Scientist: A tyrosine stands out on our target, an HTH tetR-type domain-containing protein, where the second and third helices of a 63-residue minibinder meet it.

The target sequence is: MTATPFPVGEIVATRRPHRKDAARNYDALLAAAREAFAEHGSDASLEDIARRAGVGIGTLYRNFPTRRDLFESVYADEVNTLCRAAEEVADLQPWEALTAWLDRFSGYMVTKRAVREALNDESEIFQTCRDSMYAAGGPLLERAQRAGVARADMDFTDLLRMVAGITATAFDDDAQRDRVLAIALDGVRTGR

The starting binder is: NEIIRKMIALIQKIYPINPKLAQSLLATLLEDMENGEDDSEDMKELKQIAKDILAKWMEEMSQ

Modelled complex:
């Protein structure tokens, strides 16, 4: 039994090739692009992406005729994965489910920045992906609030803006970022 | 390899008429060349020509 798919899932399904070997190359290219975006932002090299994916650059051009095709496809796939992650963490206790999902959300923000630098912020894909992400993740905060383990006086937008703001900050190292995020999440947590 | 040069030239003539078709044809041709076992200097040159054209077209099609 599958839940009704989020709108972003339909975008991903439409763009992804149906043949198994073509889909494997497509998925490898998306994963490689995410890695390259994390390292180089919107300046990531197409040849580097193809190399990371283990395919020739001709394969990349065939799958993504334009930069928009590449960036939108990476973004939609990342958001779809994040939406599905909400189901994957559902069996965890409420606080653990919320924080596991927020950890994945933090990784998504790196990809989002690179894509927004490359594309128009008013693209319809951003709204669709945002709506899908909120529908998937919002219930995790609500569950934690009902269980008494997350503060009741914030909404999901507040929470995501806090996490996004922290992850966008330039830190001395990963340890400092993790420490600051842990401090902020301690402010969200209640009823230990 | 002379046939491949003629194919690239033809595909370039298609581009102003139908950029998406030209891009698809050249990307497929490059993919076929990359999957082949010909590593001659002539084949390497043809691959680079195709790569240079595709990079140029991607910039133009992104505007």
């Amino acid at each position: 039994m599958t839940a009704t798919p989020f709108p972003v899932g339909e975008i991903v399904a439409t763009r992804r090739p149906h043949r198994k070997d073509a889909a494997r190359n497509y998925d490898a290219l998306l994963a490689a692009a995410r890695e390259a975006f994390a390292e180089h932002g919107s300046d990531a090299s197409l040849e580097d992406i193809a190399r990371r994916a283990g395919v020739g650059i001709g394969t990349l051009y065939r799958n993504f005729p334009t930069r928009r095709d590449l960036f939108e496809s990476v973004y939609a796939d990342e958001v779809n994965t994040l939406c599905r992650a909400a189901e994957e963490v559902a069996d965890l206790q409420p606080w653990e489910a919320l924080t596991a999902w927020l950890d994945r959300f933090s990784g998504y923000m790196v990809t989002k920045r690179a894509v927004r630098e490359a594309l128009n912020d008013e693209s319809e894909i951003f709204q669709t992906c945002r709506d899908s992400m909120y529908a998937a993740g919002g219930p995790l905060l609500e569950r934690a609030q009902r269980a008494g383990v997350a503060r009741a006086d914030m909404d999901f937008t507040d929470l995501l803006r806090m996490v996004a703001g922290i992850t966008a900050t330039a830190f001395d190292d990963d340890a400092q970022r993790d420490r600051v995020l842990a401090i902020a999440l301690d402010g969200v947590r209640t009823g230990r | 390899n002379e046939i491949i040069r003629k194919m690239i030239a033809l595909i370039q003539k298609i581009y102003p008429i139908n950029p998406k078709l030209a891009q698809s044809l050249l990307a497929t041709l490059l993919e076929d060349m990359e999957n082949g076992e010909d590593d001659s200097e002539d084949m390497k040159e043809l691959k680079q020509i195709a790569k240079d054209i595709l990079a140029k077209w991607m910039e133009e099609m992104s505007q």

Colleague: That is the target's Y61. Binder helix 2 also lies along target G56 to R62, while helix 3 reaches target L46, T66 and R67. All the structures and binding outcomes here are computed predictions, not measurements.

Scientist: What does the binder mutation Q23→Y do?

Colleague: The variant is predicted to bind more weakly. Glutamine hydrogen-bonds to the backbone of target Y61 and rests against target P65. Tyrosine keeps these contacts and adds a bond to target F64's backbone, but binder M61 leaves target T66. The contacts don't clearly explain the decline.

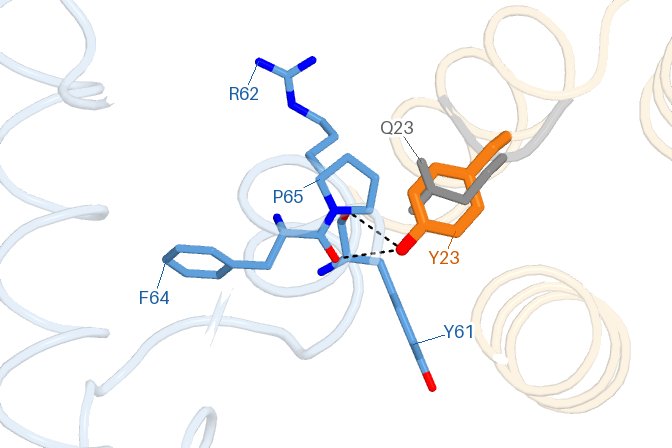
Q23→Y near target Y61, F64 and P65, with the old side chain gray, the new one orange and target residues blue. The close-ups each come from a single predicted structure, whose polar contacts are dashed; the text follows the consensus of the predictions, so the two can differ.

Scientist: Back on the starting design, what about M58→Q?

Colleague: It is predicted to bind much more weakly. Methionine nestles among target L46, Y61, T66 and R67, whereas the glutamine variant has no reliable placement. A polar amide probably suits this largely nonpolar pocket poorly.

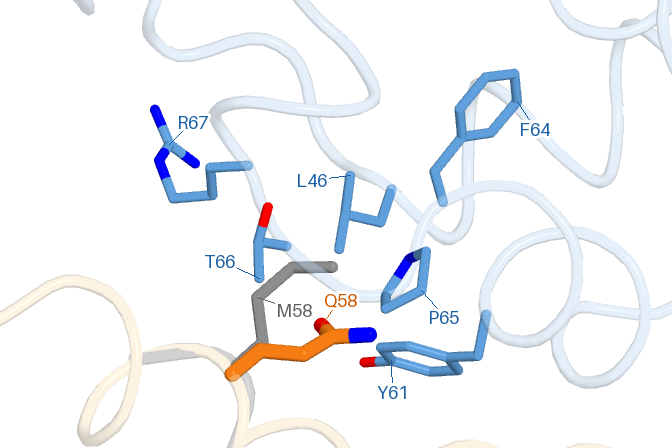
M58→Q overlaid on the earlier pose, among target L46, Y61, T66 and R67.

Scientist: And E31→R?

Colleague: Predicted binding is far weaker. Glutamate hydrogen-bonds to target T59 and forms a salt bridge with target R62. With arginine, the docking becomes uncertain, plausibly because like charges now face each other.

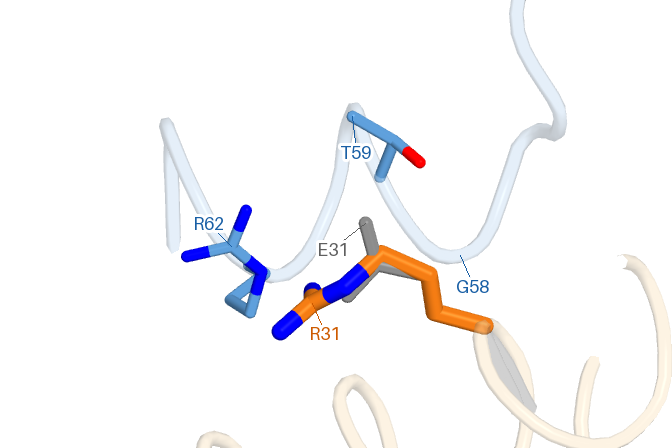
E31→R overlaid on the earlier pose, beside target G58, T59 and R62.

Scientist: How does Q23→E fare?

Colleague: This too is predicted to bind much more weakly, with no dependable arrangement on the target. Glutamate's side chain cannot donate a hydrogen bond, which may cost it glutamine's link to target Y61's backbone.

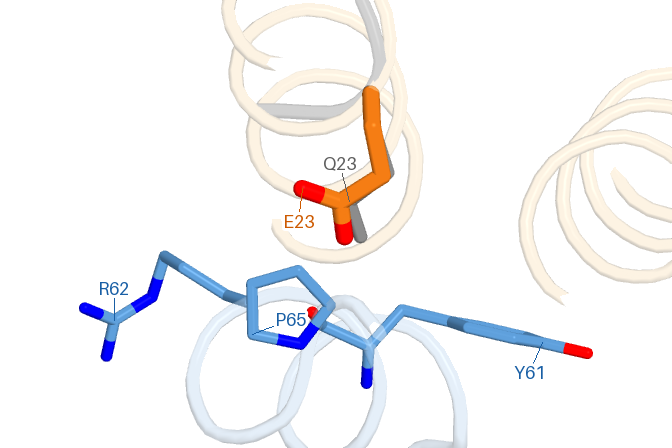
Q23→E overlaid on the earlier pose, near target Y61, R62 and P65.

Scientist: What happens with K51→L/M58→K?

Colleague: The pair is expected to bind far more weakly. Binder K51 originally leans on target I57, and binder M58 fills the pocket, but the new complex is too uncertain to read. Burying a lysine could be costly, though the trial doesn't separate the mutations.

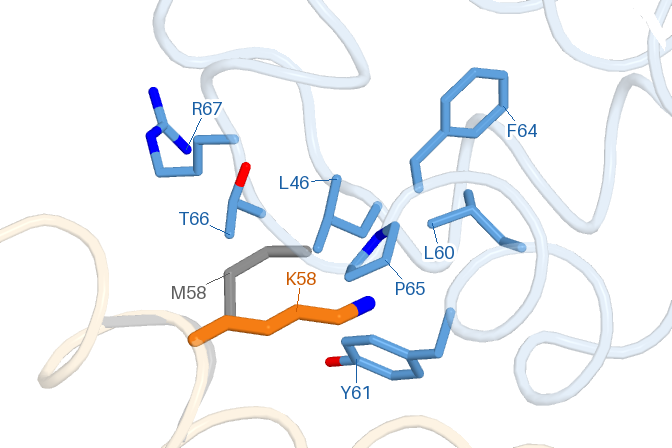
M58→K overlaid on the earlier pose, among target L46, Y61, T66 and R67.

Scientist: What about L30→Q?

Colleague: Much weaker binding is predicted. Leucine covers target G58, where the absence of a side chain allows a close approach. Glutamine leaves the binder without a convincing fit, perhaps because that nonpolar cover is gone.

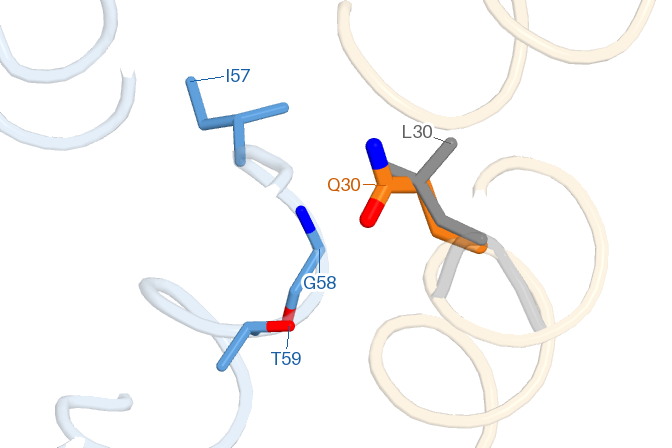
L30→Q overlaid on the earlier pose, beside target I57, G58 and T59.

Scientist: And E34→R/K51→Q?

Colleague: That variant is predicted to bind far more weakly, and its position is unresolved. Binder E34 accepts hydrogen bonds from the backbone of target I57 and G58, at the start of a helix, where negative charge is usually welcome. Arginine presumably cannot substitute, but changing binder K51 may also matter.

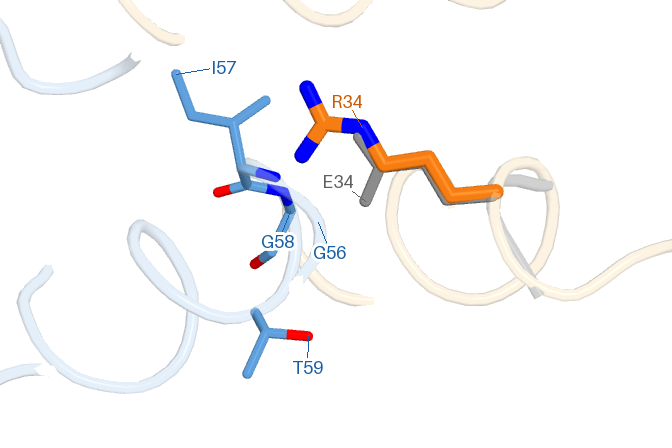
E34→R overlaid on the earlier pose, near target G56, I57 and G58.

Scientist: What does Q23→R give?

Colleague: A binder predicted to bind much more weakly, with no trustworthy contacts to compare. Arginine can donate hydrogen bonds, so donation alone seems insufficient. Taken with tyrosine and glutamate, it suggests that the spot beside target P65 prefers a neutral side chain of modest size.

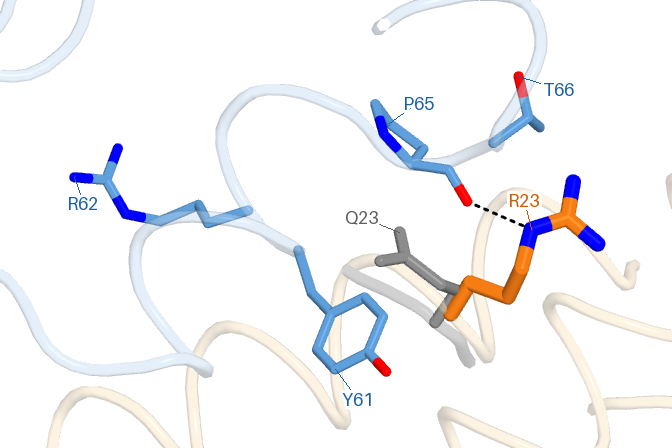
Q23→R near target Y61, R62, P65 and T66.

Scientist: How about I17→K/S24→Y?

Colleague: This is predicted to bind more tightly, and it replaces the starting design as the running best. Binder position 17 makes no lasting target contact before or after. Tyrosine, unlike serine, lies against target R62, and aromatic rings pair well with arginine's flat, charged end. Binder K20 also gains a salt bridge to target D69, and binder Q23 shifts its bond from the backbone of target Y61 to that of P65. Neither mutation is tested alone, so the credit stays with the pair.

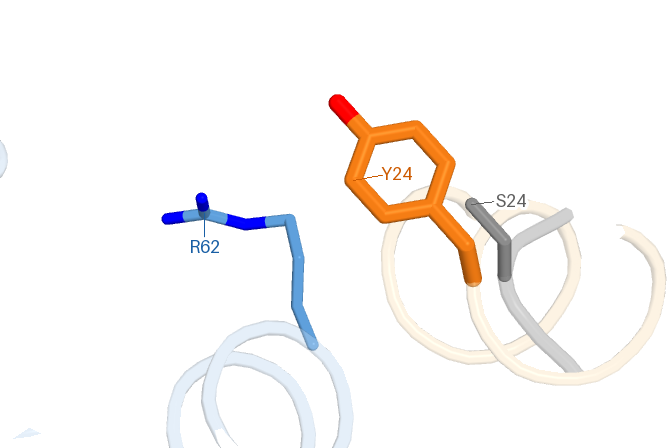
S24→Y beside target R62.

Scientist: With that pair carried forward, what does M61→R do?

Colleague: It is predicted to bind more weakly. Either side chain touches target T66, but the bridge from binder K20 to target D69 disappears, which may outweigh binder Q23 regaining its bond to target Y61.

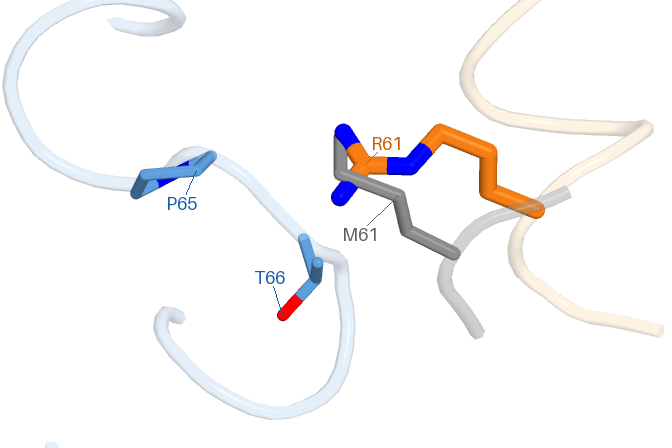
M61→R beside target P65 and T66.

Scientist: And E31→D?

Colleague: Modelled binding is weaker, so glutamate stays. The shorter aspartate keeps the links to target T59 and R62 and adds bonds to the backbone of target G58 and T59. However, binder A27 shifts its packing from target Y61 and R62 to G58, and binder K20 loses target D69. Those changes may cost more than the new bonds return.

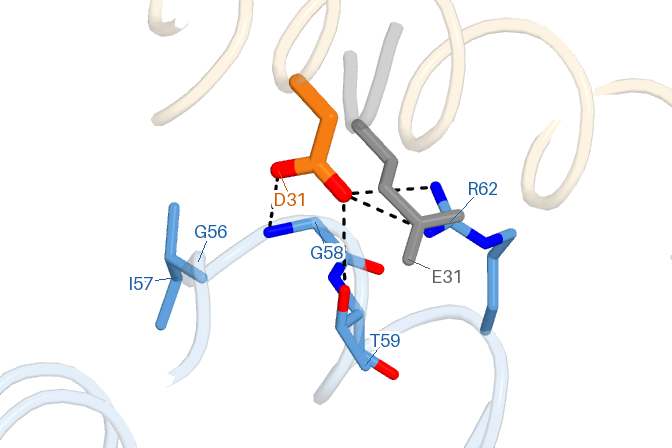
E31→D beside target G58, T59 and R62.

Scientist: What comes of K20→D/M61→D?

Colleague: The variant is expected to bind more weakly. Binder D61 still touches target T66, but binder D20 loses the salt bridge to target D69, now a like charge. That is a plausible cause, though either mutation could contribute.

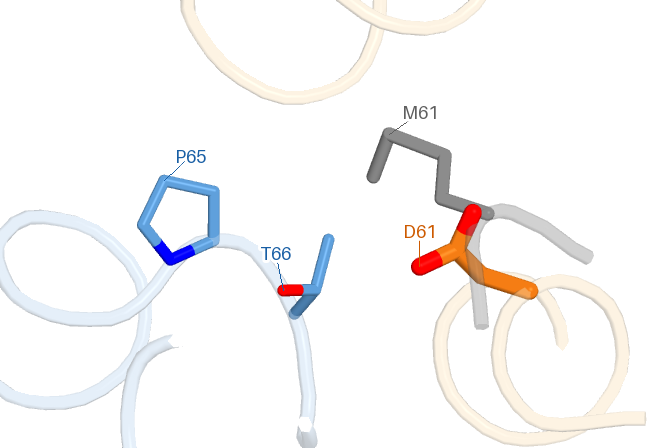
M61→D beside target P65 and T66.

Scientist: What about M58→W?

Colleague: It is predicted to bind more tightly and becomes the running best. Tryptophan keeps methionine's neighbours and also reaches target P65 and L70. Its broad ring probably fills the pocket more fully, enough to offset losses that include binder K20's bridge to target D69.

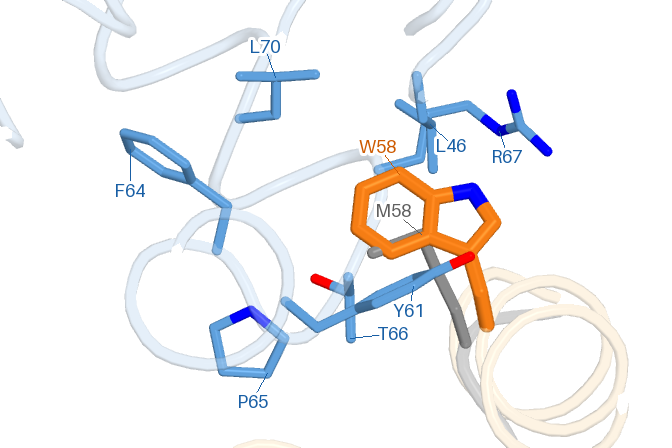
M58→W among target L46, Y61, P65, T66, R67 and L70.

Scientist: And E31→D on this running best?

Colleague: Here it is predicted to bind more tightly, and it is kept. As before, aspartate adds bonds to the backbone of target G58 and T59 while holding target R62, and binder A27 moves onto target G58. The only sequence difference from the earlier trial is binder W58. With it, the bridge to target D69 is already absent, so the new bonds may come at a lower price.

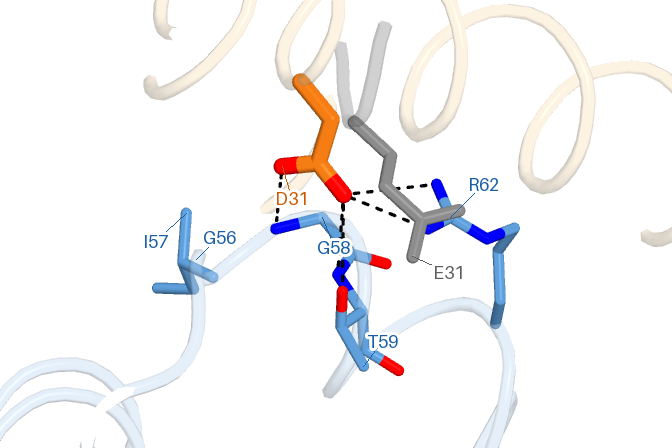
E31→D near target G56, I57, G58, T59 and R62.

Scientist: How does Y24→W compare?

Colleague: Predicted binding is about the same, so tyrosine stays. Both rings rest on target R62, and the larger one finds no new partner.

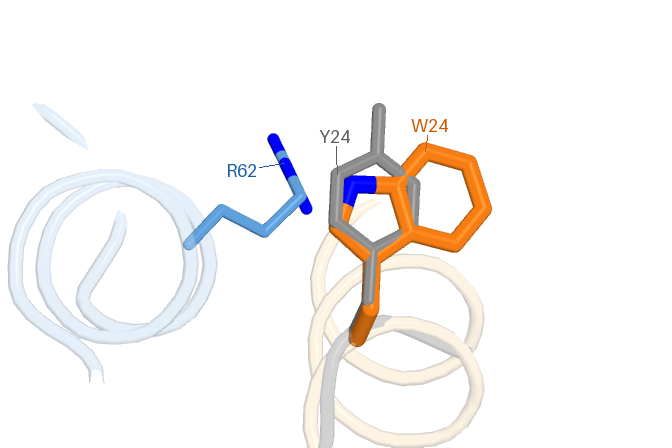
Y24→W beside target R62.

Scientist: And E59→D?

Colleague: It is predicted to bind about as tightly, leaving the running best unchanged. Either acid forms a salt bridge with target R67, so length seems to matter little here.

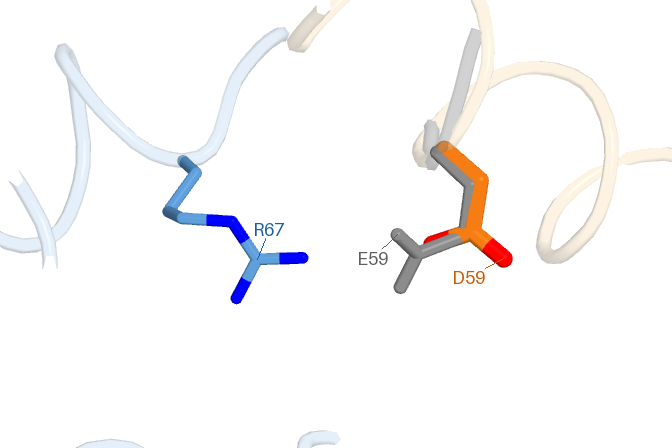
E59→D beside target R67.

Scientist: What does D31→F do?

Colleague: The variant is predicted to bind more weakly and is not kept. Phenylalanine lies against target R62 but gives up the salt bridge and the hydrogen bonds to target G58 and T59. Ring packing apparently cannot replace those polar contacts.

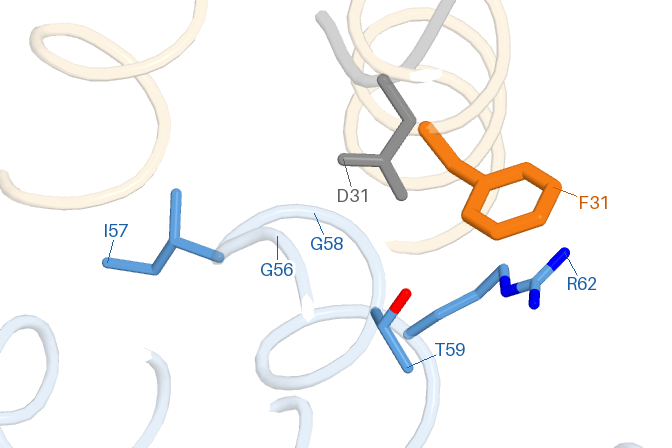
D31→F beside target G58, T59 and R62.

Scientist: Which design is best overall?

Colleague: The one carrying I17→K/S24→Y/E31→D/M58→W. It is predicted to bind much more tightly than the start, and its interface is modelled with confidence.

Its sequence is: NEIIRKMIALIQKIYPKNPKLAQYLLATLLDDMENGEDDSEDMKELKQIAKDILAKWWEEMSQ

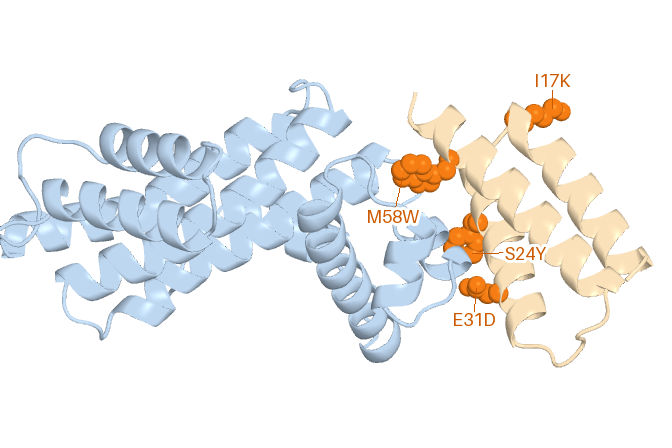
The final complex, with the target pale blue, the binder pale orange and side chains that differ from the start as orange spheres.

Scientist: So what does this target want from a binder?

Colleague: The predictions favor a large hydrophobic side chain at binder position 58, best as tryptophan, among target L46, Y61, T66 and R67. They also favor an acid at binder position 31, facing target T59 and R62, with aspartate ahead of glutamate only once the tryptophan is present.

Around these, they favor glutamine at binder position 23, bonding to the target's backbone. Tyrosine or tryptophan serves at binder position 24 against target R62, and either acid at binder position 59 opposite target R67.

On the binder, they argue against glutamine at 58 or 30, arginine or phenylalanine at 31, charge or extra bulk at 23, and arginine at 61. Lysine at 58 and arginine at 34 also look risky, though each appears only alongside another mutation.